A helical surface that mixes acidic side chains with greasy ones poses a chemical problem: a binder has to cover the nonpolar patches without leaving the neighbouring charges buried and unpaired. The site here, on the bZIP transcription factor TGA10 isoform X1 from Senna tora, is such a surface, with glutamates set among leucines and a tryptophan.

The target sequence, which may be just one domain, is: MYRSDASMLDIEYGRWVEEQHWLVCELRVAVQEHLPENELRLLVDNCLAHYDQIMNFMSIVSKMSSTYTYRYNFF

The starting binder, a nanobody of 126 residues, is: QVQLVESGGGSVQAGGSLRLSCAASGNISSIKTMGWFRQAPGKEREGVAALQRNGDRTYYADSVKGRFTVSLDNAKNTVYLQMNSLKPEDTALYYCAAAPRYRIILALSPPVYRYWGQGTQVTVSA

Predicted structure:
């Protein structure tokens, strides 16, 4: 059976979700430990850049087909 | 796609020094954090030292604090590990690693690093 583009997109989305979990946890711990503001800003920048990454991914998906776009419209 | 190439490993007697180098190439503008890791036979890979490319702060494992210094030459895209007062327990395969995100709490955590070199052997004899 040929592995579909939808299956590869699901794998990529799952990787994104796992990385978001790591980035948010790192920021939460940094806040709890009262790290300096300049370091907190770097961790916030991680989260913003990671969100931009998924927005670009959704743009690519919308070009492929409406079927794939339906699967990722949960945001 | 980032390539990392380590060099500078070798054999030295206890108390000696070595300087490791790691040259980065490819999409280097995406790299935010670089680090050194090591793995001794029969042990899990562990973080040794790390830094942020644009940051002022360096991170060290407790076992190497005061003996090792990590540094970065942005012009050469090369990270260094100066290892002084070497001990037999420092014997390991040393890896350079890079991450596309800033890592602070997790700076010495292997799973958050995306790119890895092939390693350079450091052997410290008694």
């Amino acid at each position: 059976m040929y592995r579909s583009d939808a299956s590869m997109l699901d794998i990529e989305y799952g990787r994104w979700v796992e990385e978001q979990h790591w980035l948010v946890c790192e920021l939460r711990v940094a806040v709890q430990e009262h790290l300096p503001e300049n370091e907190l800003r770097l961790l916030v920048d991680n989260c913003l850049a990671h969100y931009d990454q998924i927005m670009n991914f959704m743009s690519i998906v919308s070009k492929m087909s409406s079927t794939y776009t339906y699967r990722y419209n949960f945001f | 796609q980032v390539q990392l190439v380590e060099s500078g490993g070798g054999s030295v007697q206890a108390g000696g020094s070595l300087r490791l180098s790691c040259a980065a190439s490819g999409n280097i503008s995406s790299i935010k954090t670089m680090g050194w890791f090591r793995q001794a036979p029969g042990k899990e890979r562990e973080g040794v030292a790390a830094l942020q490319r644009n940051g002022d702060r360096t991170y060290y494992a407790d076992s190497v604090k005061g003996r090792f210094t990590v540094s970065l030459d942005n012009a050469k895209n090369t990270v260094y590990l100066q290892m002084n007062s070497l001990k037999p327990e420092d014997t390991a395969l040393y890896y350079c690693a890079a991450a596309p995100r800033y890592r602070i709490i997790l700076a010495l955590s292997p799973p958050v690093y995306r790119y890895w070199g092939q390693g350079t052997q450091v052997t410290v004899s008694a």

All structures and binding effects described here, however plausible, are computed predictions and have not been measured. Residues are numbered sequentially along each chain, without an antibody scheme. The nanobody engages mainly through its CDR3 loop, with a salt bridge from CDR2. Each design is built on and compared with the baseline, the best design so far.

The binder's Tyr102, in CDR3, rests against the target's Leu42 and Asn46, and its backbone hydrogen-bonds to Asn46. After p.Tyr102Leu, does predicted binding go down?

Yes, it falls sharply, and the complex can no longer be modelled with confidence. Leucine is hydrophobic but lacks the broad, flat ring, so greasiness alone seems insufficient here.

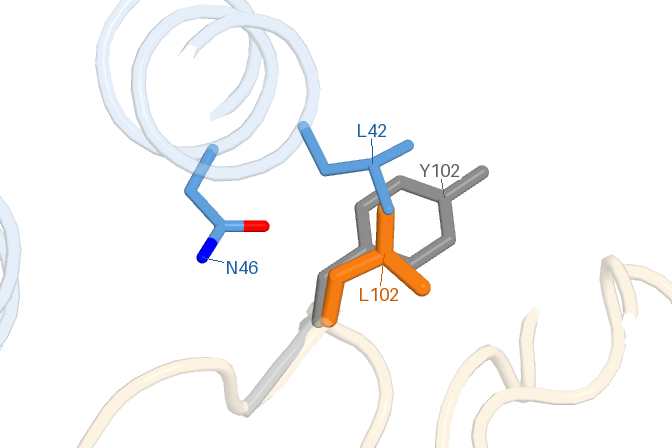
The substitution p.Tyr102Leu is laid onto the baseline pose beside Leu42 and Asn46, with the old side chain gray, the new one orange and target residues blue. Each close-up shows one of several predicted models, with close polar atoms joined by dashes; the text follows the consensus of the predictions, so the two can differ.

Ile105, in CDR3, contacts the target's Glu26, Val29, Ala30 and Leu35, with a backbone hydrogen bond to Glu26. Should I expect p.Ile105Val to boost binding?

No, a decline is predicted. Valine keeps the backbone bond and still meets Val29 and Ala30, but stops packing against Glu26 and Leu35. One carbon shorter, it probably leaves this patch underfilled.

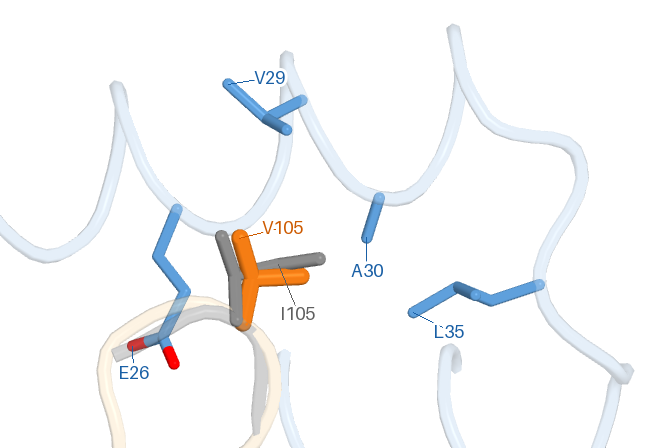
The substitution p.Ile105Val is shown with the target's Glu26, Val29, Ala30 and Leu35.

How would p.Tyr102Arg, replacing the ring that lies on the target's Leu42 and Asn46, change the interaction?

It is predicted to weaken it greatly, and no reliable binding arrangement emerges. Arginine has length and a flat tip, but a flexible, charged chain is probably a poor stand-in for a ring against leucine.

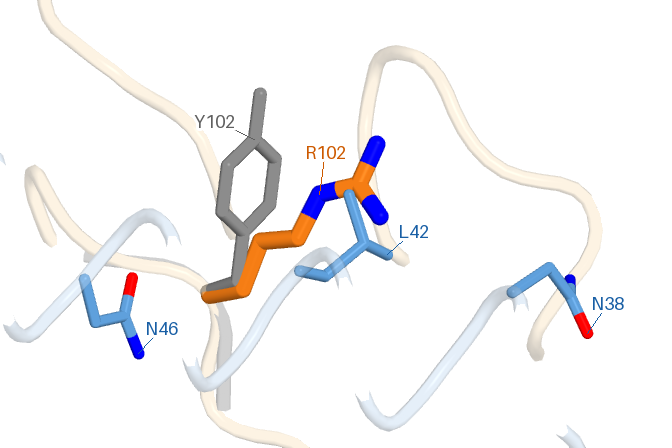
The substitution p.Tyr102Arg is overlaid on the baseline pose near the target's Asn38, Leu42 and Asn46.

Arg103, in CDR3, forms salt bridges with the target's Glu19 and Glu26. Does modelled binding drop after p.Arg103Tyr?

Yes, it drops steeply, leaving the nanobody's placement uncertain. Tyrosine can donate a hydrogen bond but has no positive charge, so the likely cost is leaving these glutamates without their partner.

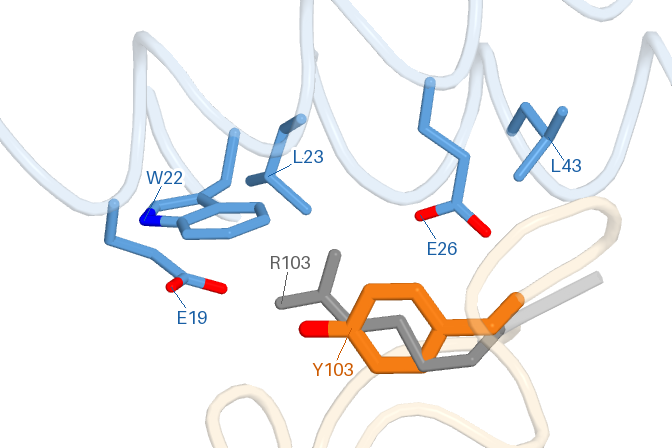
The substitution p.Arg103Tyr is placed on the baseline pose among the target's Glu19, Trp22, Leu23, Glu26 and Leu43.

Should I expect a boost from p.Arg103Trp, at the same position between the target's Glu19 and Glu26?

No, expect a large decline, again without a trustworthy model of the complex. Hydrophobic target residues lie nearby, yet neither aromatic replacement serves, which suggests that this spot depends on arginine's charge and slender reach.

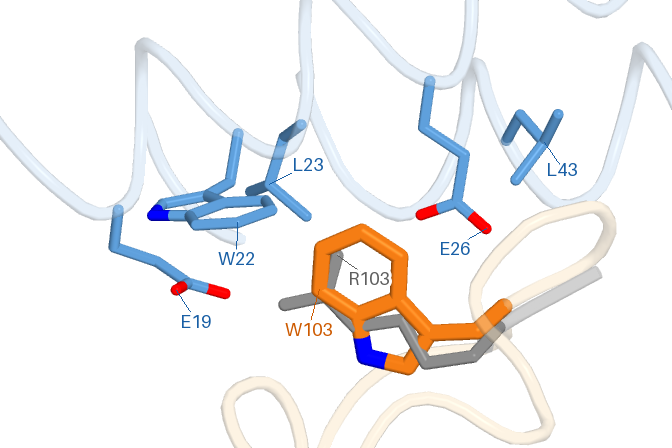
The substitution p.Arg103Trp is superimposed on the baseline pose with the target's Glu19, Trp22, Leu23, Glu26 and Leu43.

What would p.Tyr102Asp do to the interaction, given that the tyrosine covers the target's Leu42 and Asn46?

It would weaken it severely in the prediction, which yields no dependable pose. Aspartate gives up the ring's surface and brings negative charge to an already acidic site, and both probably hurt.

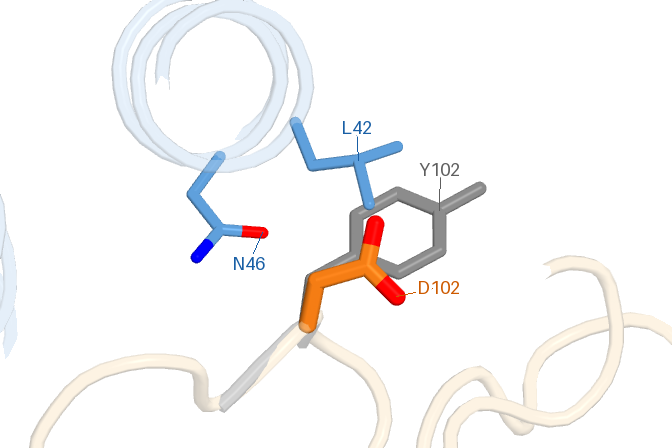
The substitution p.Tyr102Asp is set onto the baseline pose next to the target's Leu42 and Asn46.

Arg101, in CDR3, lies along the target's Leu23, Asn46 and Ala49 and hydrogen-bonds to Gln53. Is predicted binding lower after p.Arg101Met?

Yes, it goes down. Methionine packs against Leu23, Asn46 and His50, but the Ala49 contact and the bond to Gln53 disappear. It mimics arginine's greasy stem, so the missing charged, hydrogen-bonding tip is the likely cause.

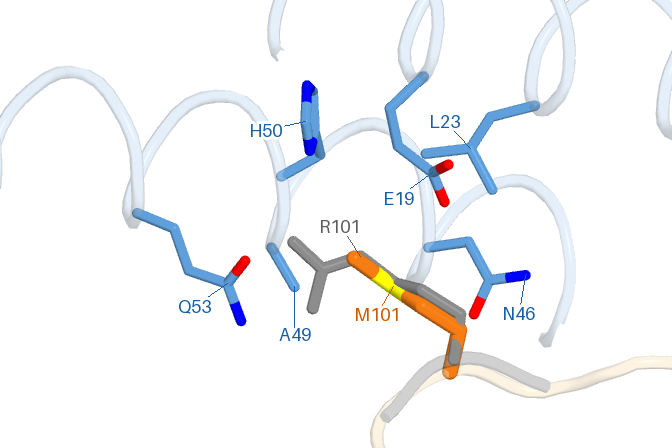
The substitution p.Arg101Met is shown with the target's Glu19, Leu23, Asn46, Ala49, His50 and Gln53.

Asn54, in CDR2, has no lasting contact with the target. Should I expect p.Asn54Ser to improve binding?

No, expect essentially no change. Serine makes no steady contact either, and exchanging small polar groups outside the contact surface apparently matters little.

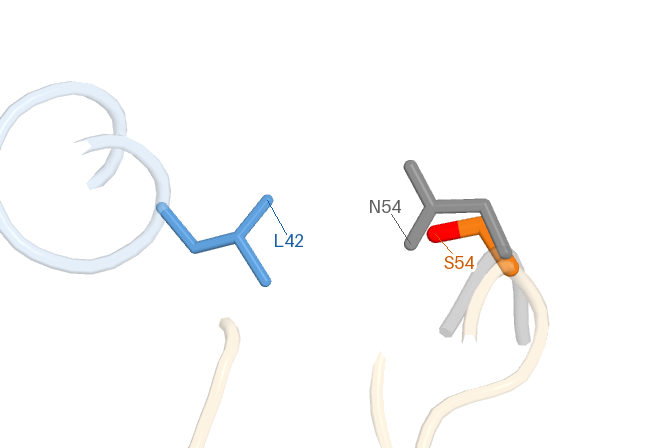
The substitution p.Asn54Ser is shown with the target's Leu42.

How would p.Asn54Asp, at that same noncontacting CDR2 position, affect the interaction?

It likely wouldn't change it, as predicted binding stays level. Aspartate also fails to engage the target, and its charge is probably tolerated because it can remain in water.

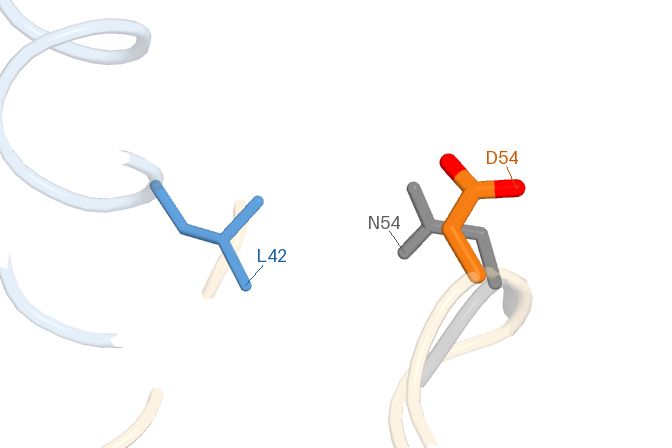
The substitution p.Asn54Asp appears alongside the target's Leu42.

Leu106, in CDR3, leans on the target's Trp22 and Glu26, and its backbone hydrogen-bonds to Glu26. After p.Leu106Lys, does computed binding fall?

No, it stays about level. Lysine loses Trp22 but keeps the packing and backbone bond with Glu26. The main chain may matter most here, or a positive charge near an acidic surface may offset the loss, although no salt bridge appears.

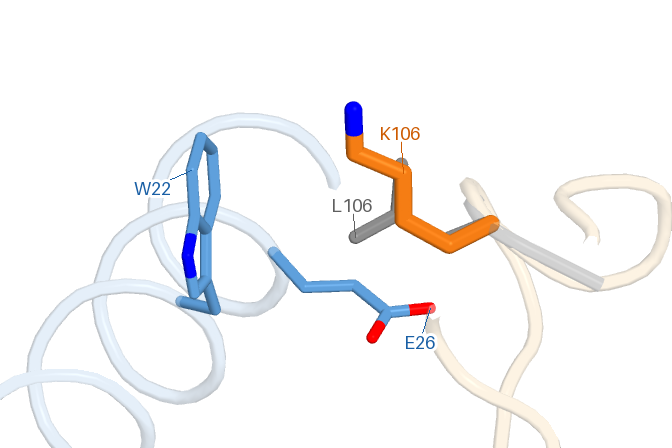
The substitution p.Leu106Lys is shown against the target's Trp22 and Glu26.

Should I expect p.Asn54Gly, which removes a CDR2 side chain that has no steady hold on the target, to boost binding?

Yes, a boost is predicted, and this design becomes the baseline. Gly54 makes no steady contact itself, but the binder's Asp56 now hydrogen-bonds to the target's Asn38, and the binder's Tyr59 to Glu39. Glycine permits backbone angles that are costly for other residues, so it may let CDR2 settle in a way that serine and aspartate do not.

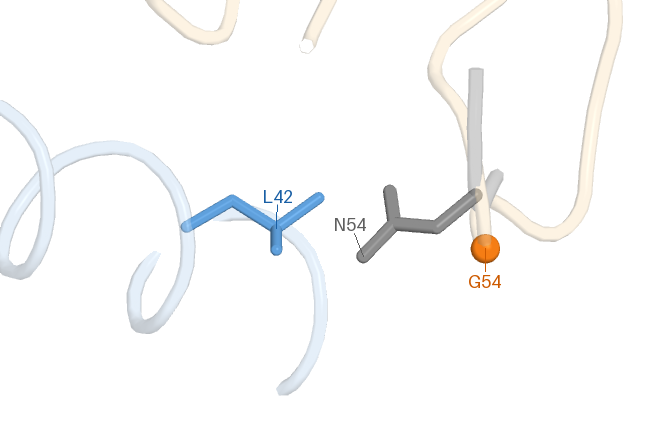
The substitution p.Asn54Gly is shown near the target's Leu42.

Gln52, also in CDR2, makes no persistent contact with the target. How would adding p.Gln52Ile change the interaction?

It is predicted to strengthen it, so the baseline now carries p.Gln52Ile/p.Asn54Gly. Ile52 stays off the target too. In CDR3, Pro111 gains contact with the target's Trp22 and Arg114 approaches the like-charged Arg15, while the new hydrogen bonds from Asp56 and Tyr59 vanish. These mixed shifts do not explain the gain, though isoleucine might support the loops from within the nanobody.

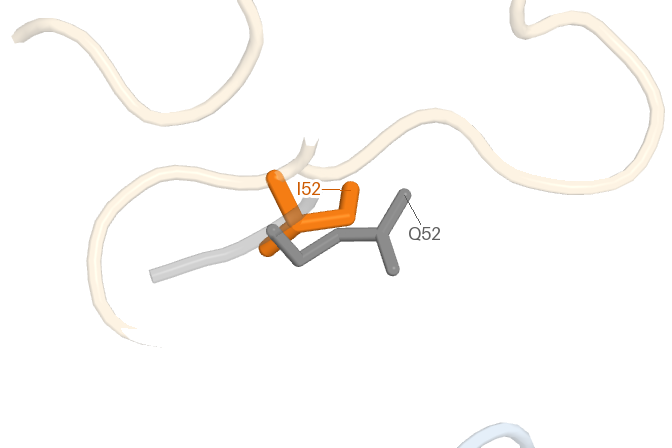
The substitution p.Gln52Ile is shown with no target residue close enough to be drawn.

In this baseline, Tyr102 still sits on the target's Leu42 and Asn46, with its backbone bond to Asn46. Does predicted binding decrease after p.Tyr102Gln?

Yes, by a wide margin, and the binding mode becomes unclear. A neutral polar side chain thus joins the aliphatic, basic and acidic ones. All lack the aromatic ring, which probably both covers the target and positions the backbone for its hydrogen bond.

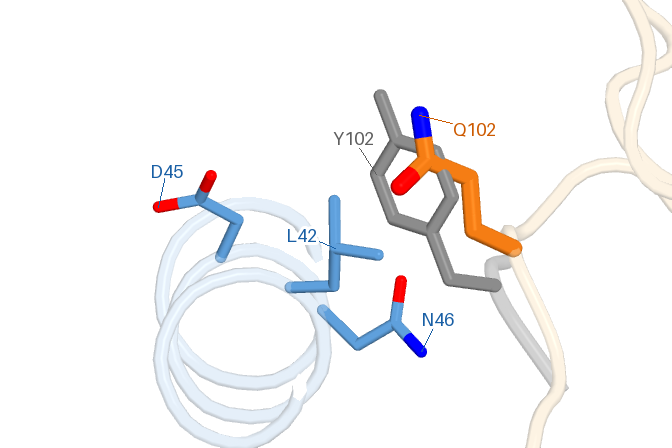
The substitution p.Tyr102Gln is laid over the baseline pose by the target's Leu42, Asp45 and Asn46.

Ile105 spans the target's Glu26, Val29, Ala30 and Leu35 and bonds to Glu26 through its backbone. Should I expect tighter binding from p.Ile105Tyr?

No, expect about the same, so isoleucine stays. Tyrosine keeps Val29, Ala30 and Leu35 and adds packing and a hydrogen bond with Glu33, but loses Glu26. The binder's neighbouring Ile104 gains Leu35 while giving up Leu42 and its own backbone bond to Glu26. The extra reach seems to be paid for by disturbing the loop's grip.

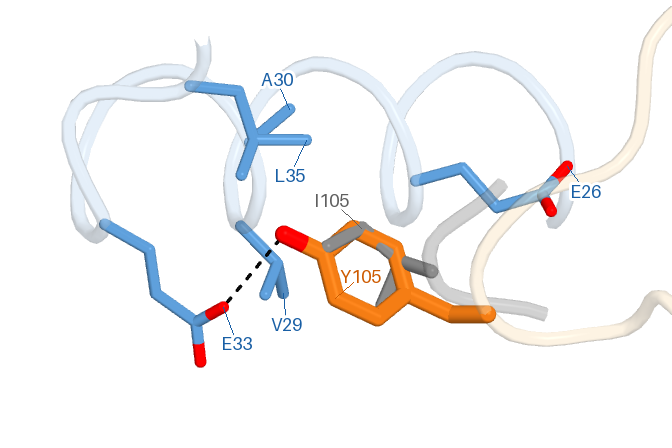
The substitution p.Ile105Tyr is shown with the target's Glu26, Val29, Ala30, Glu33 and Leu35.

Arg101 now contacts the target's Leu23, Asn46, Ala49 and His50 and hydrogen-bonds to Gln53. How would p.Arg101Lys alter the interaction?

It likely wouldn't, with modelled binding about equal, and arginine is retained. Lysine loses Ala49 but preserves the other contacts, including the bond to Gln53. Set beside methionine, this suggests that a positive, hydrogen-donating tip matters more than touching Ala49.

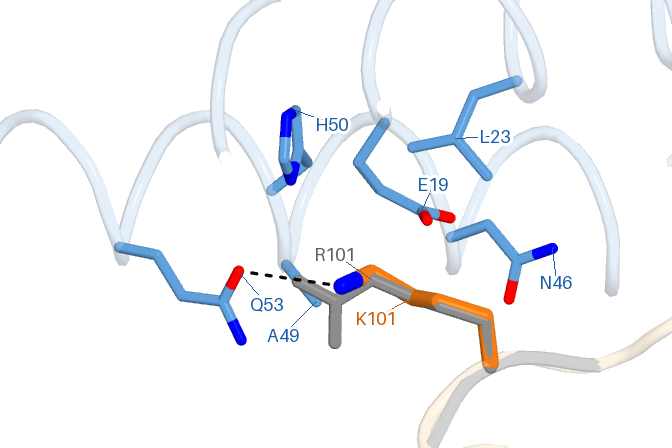
The substitution p.Arg101Lys is shown among the target's Glu19, Leu23, Asn46, Ala49, His50 and Gln53.

Arg57, in CDR2, presses against the target's Glu39 and forms a salt bridge with it. After p.Arg57Tyr, is predicted binding going down?

No, it holds roughly level, and the baseline is unchanged. Tyrosine lies against Asn38, Glu39 and Leu42 and hydrogen-bonds to Asn38, while the binder's Tyr59 regains its bond to Glu39. These contacts may compensate, or the salt bridge may be worth little to begin with.

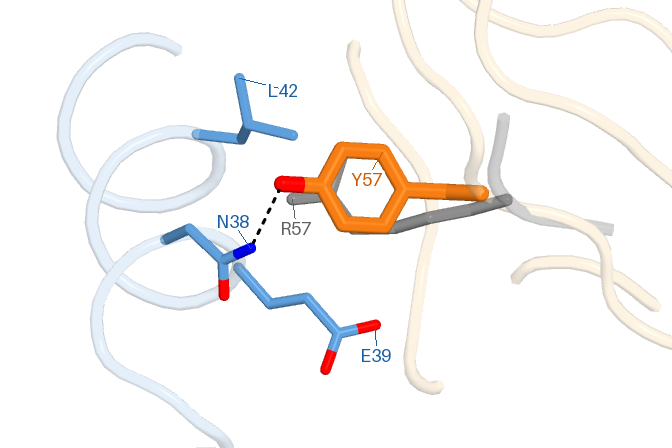
The substitution p.Arg57Tyr is shown with the target's Asn38, Glu39 and Leu42.

Should I expect a boost from p.Arg57Ile, which also replaces the arginine paired with the target's Glu39?

Yes, a boost is predicted, and the substitution is kept. Isoleucine only grazes Asn38, Glu39 and Leu42. Elsewhere in the binder, Tyr59 hydrogen-bonds to Glu39, Tyr102 gains the target's Asp45, and Arg101 trades Leu23 for Glu19. The Tyr59 bond also appears with tyrosine at 57, so it cannot alone explain the gain. A more compact side chain may let the whole nanobody seat better.

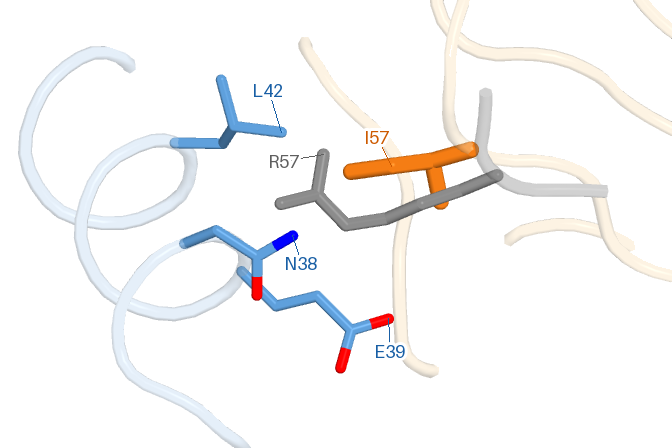
The substitution p.Arg57Ile is shown beside the target's Asn38, Glu39 and Leu42.

The best design overall is therefore p.Gln52Ile/p.Asn54Gly/p.Arg57Ile. It is predicted to bind far better than the starting nanobody, although its modelled interface is only moderately confident.

Its sequence is: QVQLVESGGGSVQAGGSLRLSCAASGNISSIKTMGWFRQAPGKEREGVAALIRGGDITYYADSVKGRFTVSLDNAKNTVYLQMNSLKPEDTALYYCAAAPRYRIILALSPPVYRYWGQGTQVTVSA

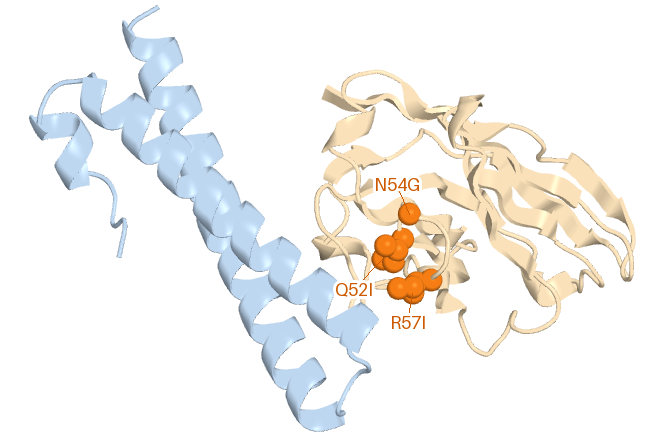
The whole final complex is shown with the target pale blue, the binder pale orange and the side chains that differ from the start as orange spheres.

What, then, does this target want from a binder? The predictions favor an interface carried by CDR3 residues 101 to 106. They favor tyrosine at 102, over the target's Leu42, Asp45 and Asn46, and arginine at 103, pairing with Glu19 and Glu26. Position 101 suits a long, positive side chain that hydrogen-bonds to Gln53, and in the final design its arginine also forms a salt bridge with Glu19.

The backbone of residues 104 to 106 grips the target's Glu26. Ile104, which is never varied, packs against Glu39 and Leu43. Position 105 needs enough hydrophobic reach to span Val29, Ala30 and Leu35, while 106 accepts leucine or lysine.

In CDR2, the predictions favor isoleucine at 52, glycine at 54 and isoleucine at 57, with Tyr59 bonding to the target's Glu39. These substitutions make little direct contact and probably act through loop shape or seating. The changes to avoid are removing the ring at 102, swapping the charge at 103 for an aromatic, losing the charged tip at 101 and shortening 105.